Engineer: The target is a putative neutral zinc metallopeptidase from Anaerococcus tetradius, possibly just one domain of it: MQLLQRWRSDFTLAYVLAHEVGHHVQNQLGIIKQTSELRKKLSVTDYNRVSVAKELQADYFAGLFAYYLKEKGYLEAGDIEEAMNVASTIGDDRIQEMARRNVYVDSFTHGSSEQIKEAFELGFKYHDINHSMKFFDDL

The starting design is a 65-residue minibinder: MSEEEKERIFIELLEELLEELDEVVEEVEGDGDGEEDRQNRILKKAAEVSADFFIRNREIFLSLL

How does it sit?

Analyst: Two helices lie against a largely helical site. On the first, binder F10, L14, L17 and L21 cover the target from V16 to H24, while D22 hydrogen-bonds to target H24 and Q28. On the second, L43 nestles against target F61, L64 and I129, A47 and A51 face target Y68, and D52 forms a salt bridge with target K72. Every structure and binding outcome here is a prediction, untested by experiment.

Engineer: What does the candidate L14S+V25I do?

Analyst: Predicted binding is essentially unchanged. Serine gives up the leucine's packing on target E20 and only grazes target L17, while I25 still meets target Q28. The packing at position 14 seems dispensable. The start remains the working design.

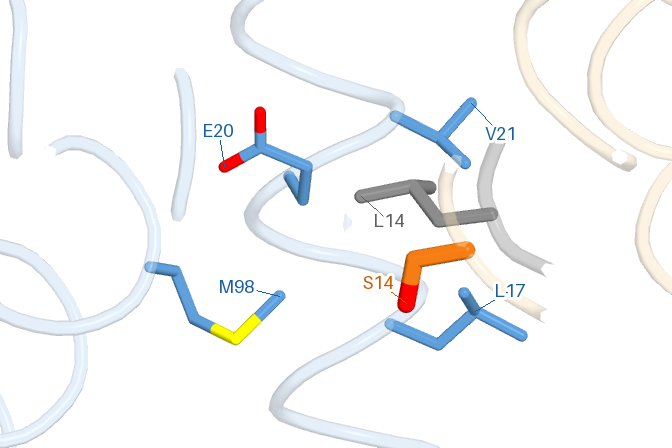
L14S near target L17, E20 and V21, with the old side chain gray, the new one orange and target residues blue. In every panel, a dashed line is a polar contact in that particular model; only those that persist from model to model count as bonds in the text.

Engineer: And E7R+F10G+L18I+D22E?

Analyst: It is predicted to bind far more weakly. Glycine removes the ring that covered target V16 and L17, and the longer E22 loses the hydrogen bonds to target H24 and Q28. Either could be costly. I18 keeps its contact, and position 7 has no lasting one before or after.

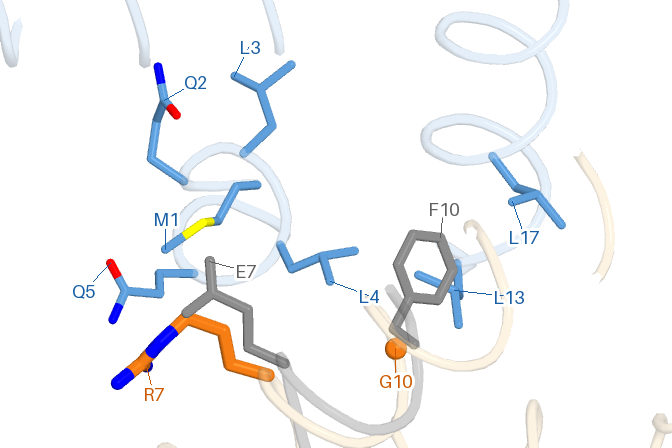
F10G and E7R with target L13, L17 and M1 through Q5.

Engineer: How does L14R+L21M+Q39L+E48R fare?

Analyst: It underperforms badly in silico, with no reliable placement on the target. Position 14 trades a greasy contact with target L17 for a charge, and R48 may be repelled by target K72, but these are guesses.

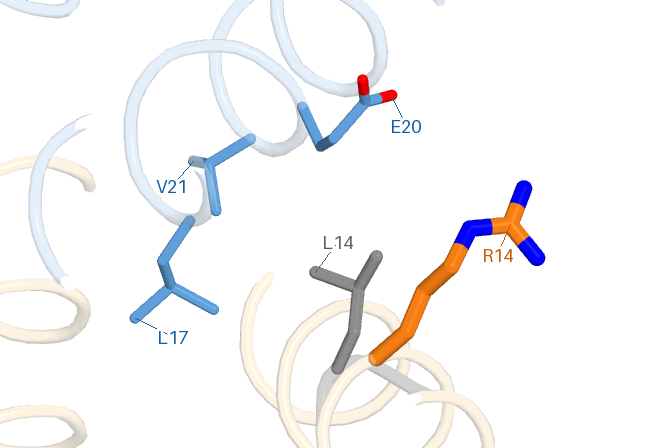
L14R, overlaid on the working design's pose, with target L17, E20 and V21.

Engineer: What about D22G+A47L+I55V+L65I?

Analyst: Predicted binding is sharply reduced, and the binder's position is uncertain. Glycine cannot make D22's side-chain hydrogen bonds, leucine may crowd target Y68 where alanine fitted, and V55 has less reach toward target L69 and Y74.

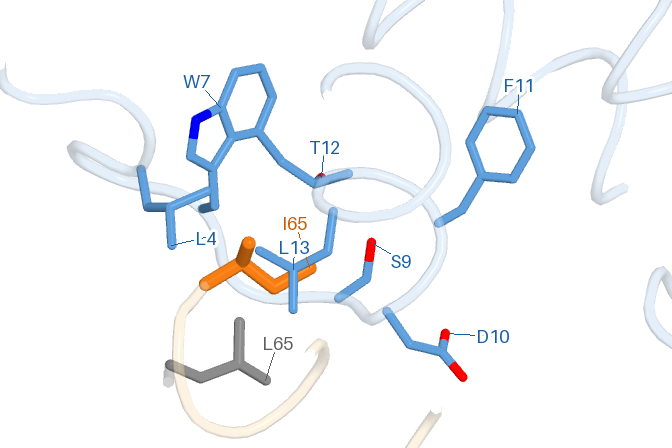
L65I, overlaid on the working design's pose, near target S9, D10 and L13.

Engineer: Suppose the replacements are E7I+E36W+L43S+F61W.

Analyst: They are predicted to diminish binding greatly, leaving no dependable pose. My suspect is L43S, since a small polar serine can hardly fill the hydrophobic patch of target F61, L64 and I129. The new tryptophans could also contribute.

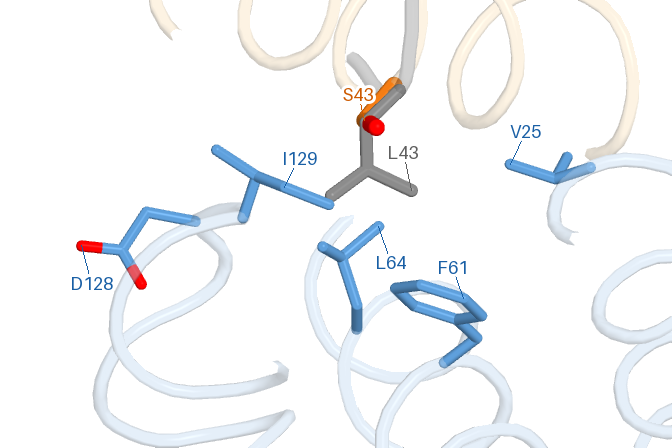
L43S, overlaid on the working design's pose, among target F61, L64, D128 and I129.

Engineer: What happens with L17F+L21V+A51S+F61E?

Analyst: This candidate is predicted to bind much more weakly and finds no convincing fit. Binder L17 and F61 both rested on target L17, and one grows bulkier while the other becomes charged. V21 also shortens a binder side chain that reached target H24. The effects cannot be separated.

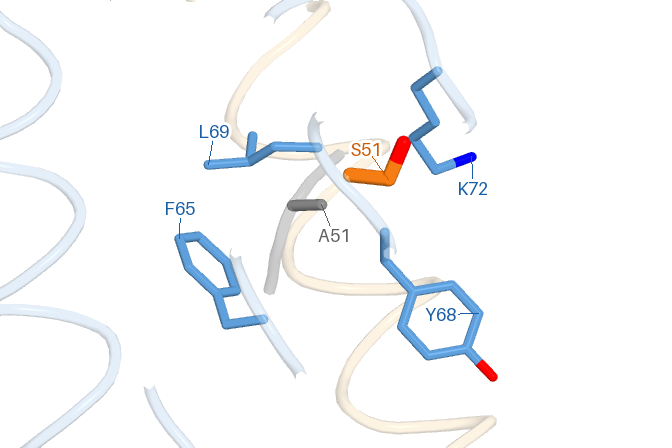
A51S, overlaid on the working design's pose, with target F65, Y68, L69 and K72.

Engineer: And I11E+L21D+V28I+D31E?

Analyst: Predicted binding is heavily reduced, and the binder shifts. Of these positions, only 21 had steady target contacts. Leucine lay against target V21 and H24, whereas aspartate merely brushes them. A charge probably suits that partly greasy surface poorly.

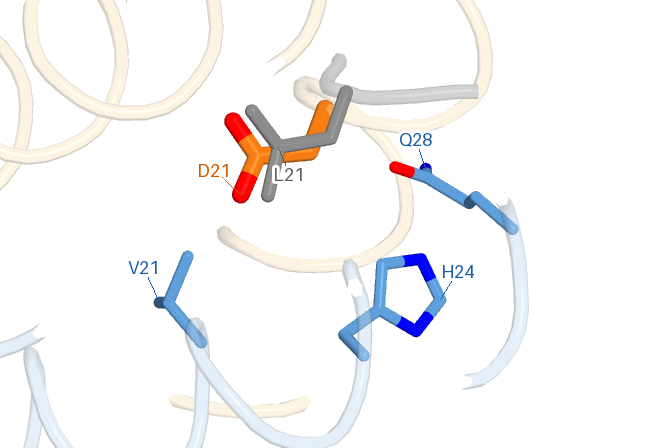
L21D beside target V21, H24 and Q28.

Engineer: What does L21D+D37E+N40Q+S50A give?

Analyst: It underperforms by a wide margin in silico, without a trustworthy pose. L21D recurs, adding to the suspicion against it. Lengthening N40 could also spoil its hydrogen bond to the backbone of target I129.

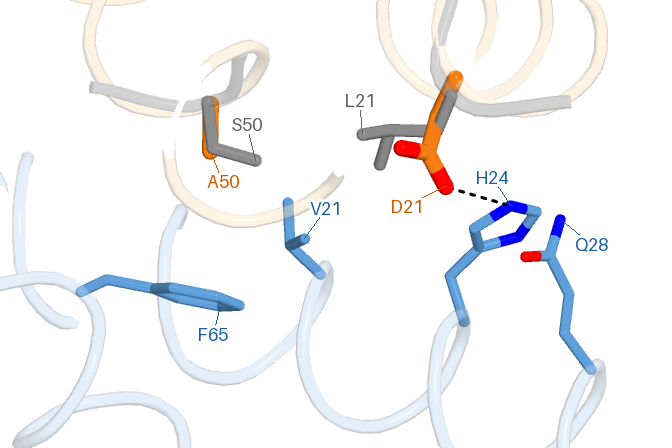
L21D and S50A with target V21, H24, Q28 and F65.

Engineer: How about L17I+L62K?

Analyst: Predicted binding stays about level. Isoleucine preserves the leucine's hydrophobic contacts with target L17 and V21. K62 lets go of target D10 and, despite their opposite charges, forms no steady salt bridge. Neither replacement is kept.

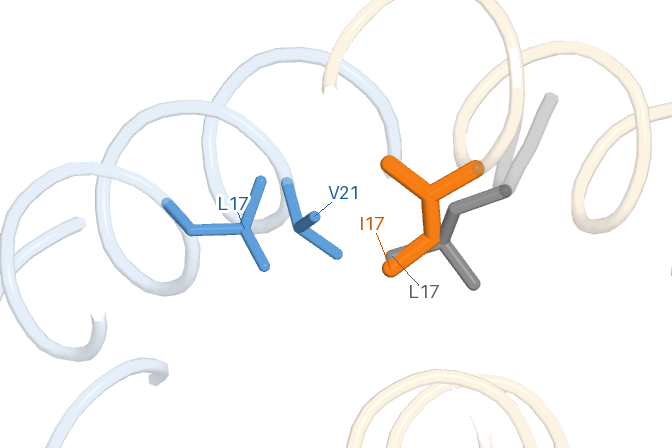
L17I against target L17 and V21.

Engineer: And L18K+E36G+Q39M+S50T?

Analyst: Predicted binding is much the same, so the start is still the working design. K18 and M39 retain their predecessors' contacts with target H24, L29 and I129. G36 loses target N130, and T50 leaves target F65 to skim target V21. Small gains and losses might cancel.

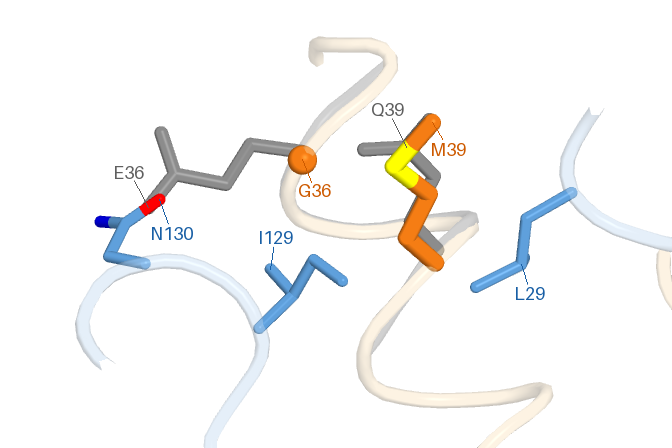
Q39M and E36G near target L29, I129 and N130.

Engineer: What comes of S50T+L65V?

Analyst: The pair is predicted to boost binding, and this becomes the working design. V65 keeps the leucine's contact with target L13 and adds target R8. T50 exchanges target F65 for a light touch on target L17 and V21. Other contacts slip, including E48 on target Y68, so the gain has no obvious explanation.

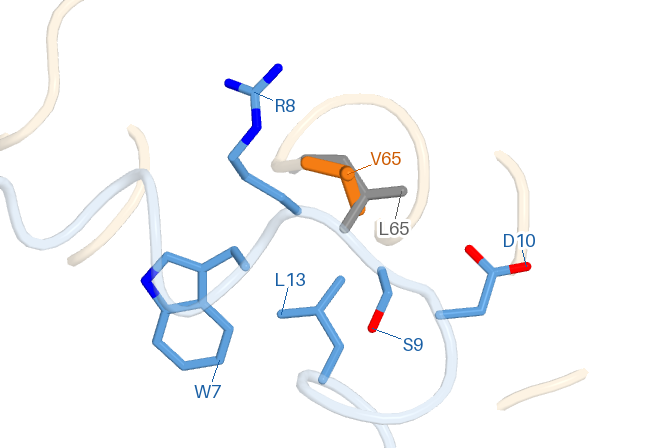
L65V with target W7, R8, S9, D10 and L13.

Engineer: On that background, what does E7F+L17Y+L18F+L62E do?

Analyst: It is predicted to bind far more weakly, with no credible pose. Aromatic rings may be too bulky where the leucines met target L17, V21 and H24, and E62 would bring a negative charge toward target D10.

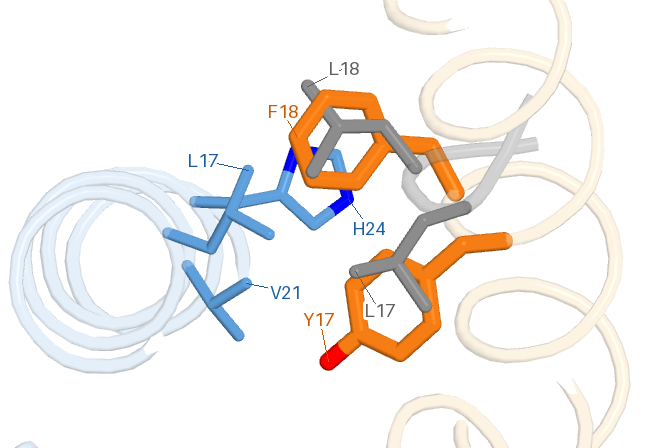
L18F and L17Y with target L17, V21 and H24.

Engineer: And L18K+Q39M+A46S+F54Y?

Analyst: This candidate strongly outperforms the working design in silico and takes its place. Y54 keeps the phenylalanine's packing on target A14 and L17 and extends to target F65, while position 46 moves from target F65 to target F61. K18 retains target H24 but drops target V21, and M39 offers target L29 and I129 a greasier partner than glutamine. Binder L21 also gains a backbone hydrogen bond with target Q28. L18K and Q39M appeared earlier in a neutral candidate, which hints at A46S or F54Y, though neither is isolated.

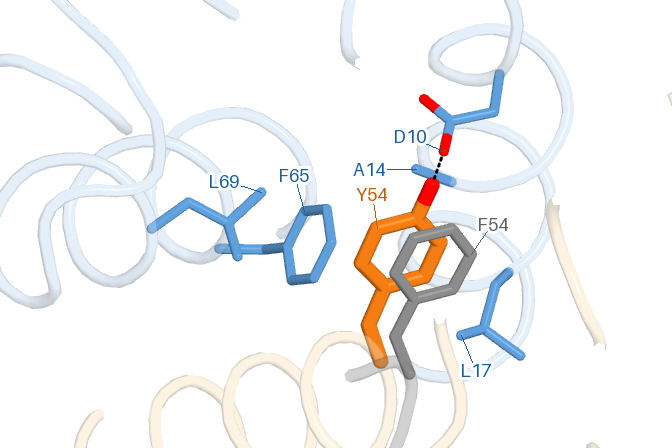
F54Y among target D10, A14, L17, F65 and L69.

Engineer: From there, what about L17Y+L21Y+R38E+A47L?

Analyst: Predicted binding is drastically reduced, and no pose is well supported. A47 sat close against target F61, L64 and Y68, and both leucines touched target V21. Enlarging them all plausibly holds the helices off the surface.

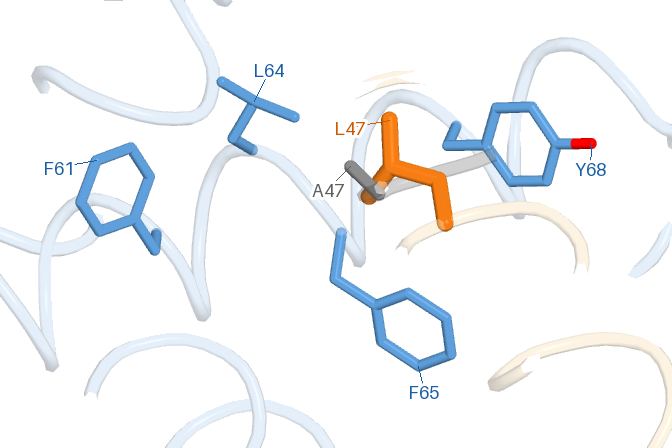
A47L with target F61, L64, F65 and Y68.

Engineer: How does N40F+I42L+E48D+D52R turn out?

Analyst: It is predicted to diminish binding severely, and the pose moves. F40 cannot hydrogen-bond to the backbone of target I129, and position 42 slides from target L29 to Q28. The salt bridges from E48 and D52 to target K72 disappear, and R52's new hydrogen bond to target Y74 apparently fails to compensate.

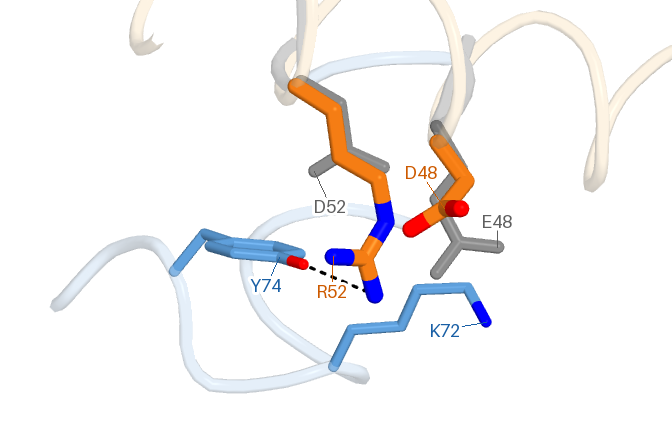
E48D and D52R near target K72 and Y74, with the old binder overlaid on the new pose.

Engineer: And A47V+A51D?

Analyst: The pair is predicted to bind much more weakly. D51 gains a salt bridge to target K72 but loses the alanine's packing on target F65 and Y68. V47 meets those rings but leaves target F61 and L64. Both positions seem to favor a small side chain.

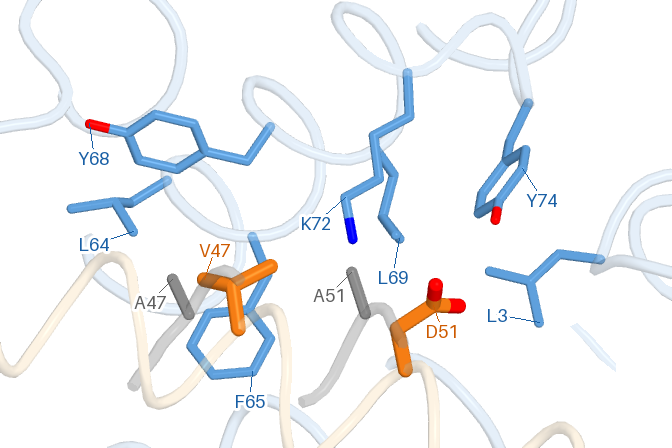
A51D and A47V with target L64, F65, Y68, L69, K72 and Y74.

Engineer: What about E36K+A47I?

Analyst: It underperforms markedly in silico. K36 loses the glutamate's hydrogen bond to target N130, and I47 trades target F61 for F65, while binder L14, L43 and K44 shed contacts. Glycine at 36 was tolerated in an earlier combination, so I suspect bulk at 47, though the reversed charge may matter too.

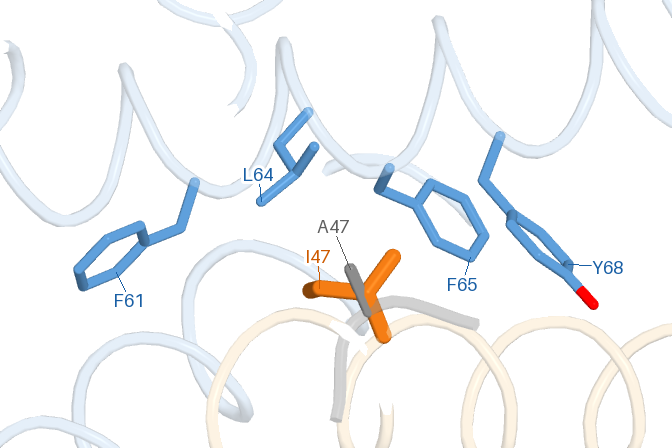
A47I against target F61, L64, F65 and Y68.

Engineer: Which design is best overall?

Analyst: The one carrying L18K+Q39M+A46S+S50T+F54Y+L65V. It is predicted to bind far more tightly than the start, with a confidently modelled interface: MSEEEKERIFIELLEELKEELDEVVEEVEGDGDGEEDRMNRILKKSAEVTADFYIRNREIFLSLV

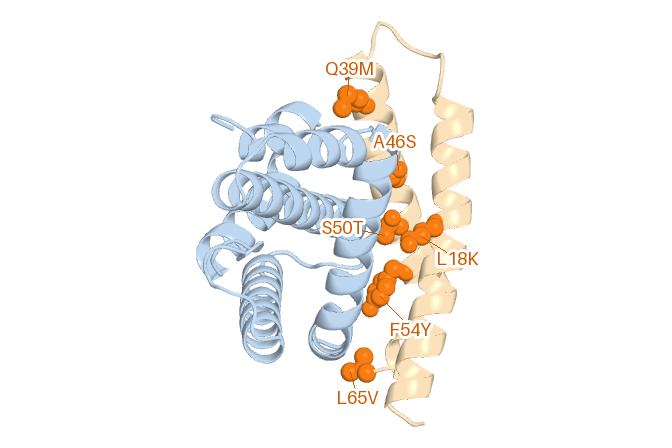
The whole final complex, target pale blue and binder pale orange, with side chains that differ from the start as orange spheres.

Engineer: So what does this target want from a binder?

Analyst: The predictions favor a close hydrophobic fit with polar anchors around it, though replacements always came in groups, so single-position lessons are inferences. On the binder, that means an aromatic F10, leucine or isoleucine at 17, leucines at 21 and 43, and alanines at 47 and 51 against the target's rings. D22, N40 and the acidic E48 and D52 suit target H24 and Q28, the I129 backbone and K72, respectively. K18, M39, S46, T50, Y54 and V65 are favored as a set, while positions 14 and 62 look more forgiving. The predictions disfavor rings at 17, charge at 21, extra bulk at 47, polar replacements at 43 or 51, and positive charge facing target K72.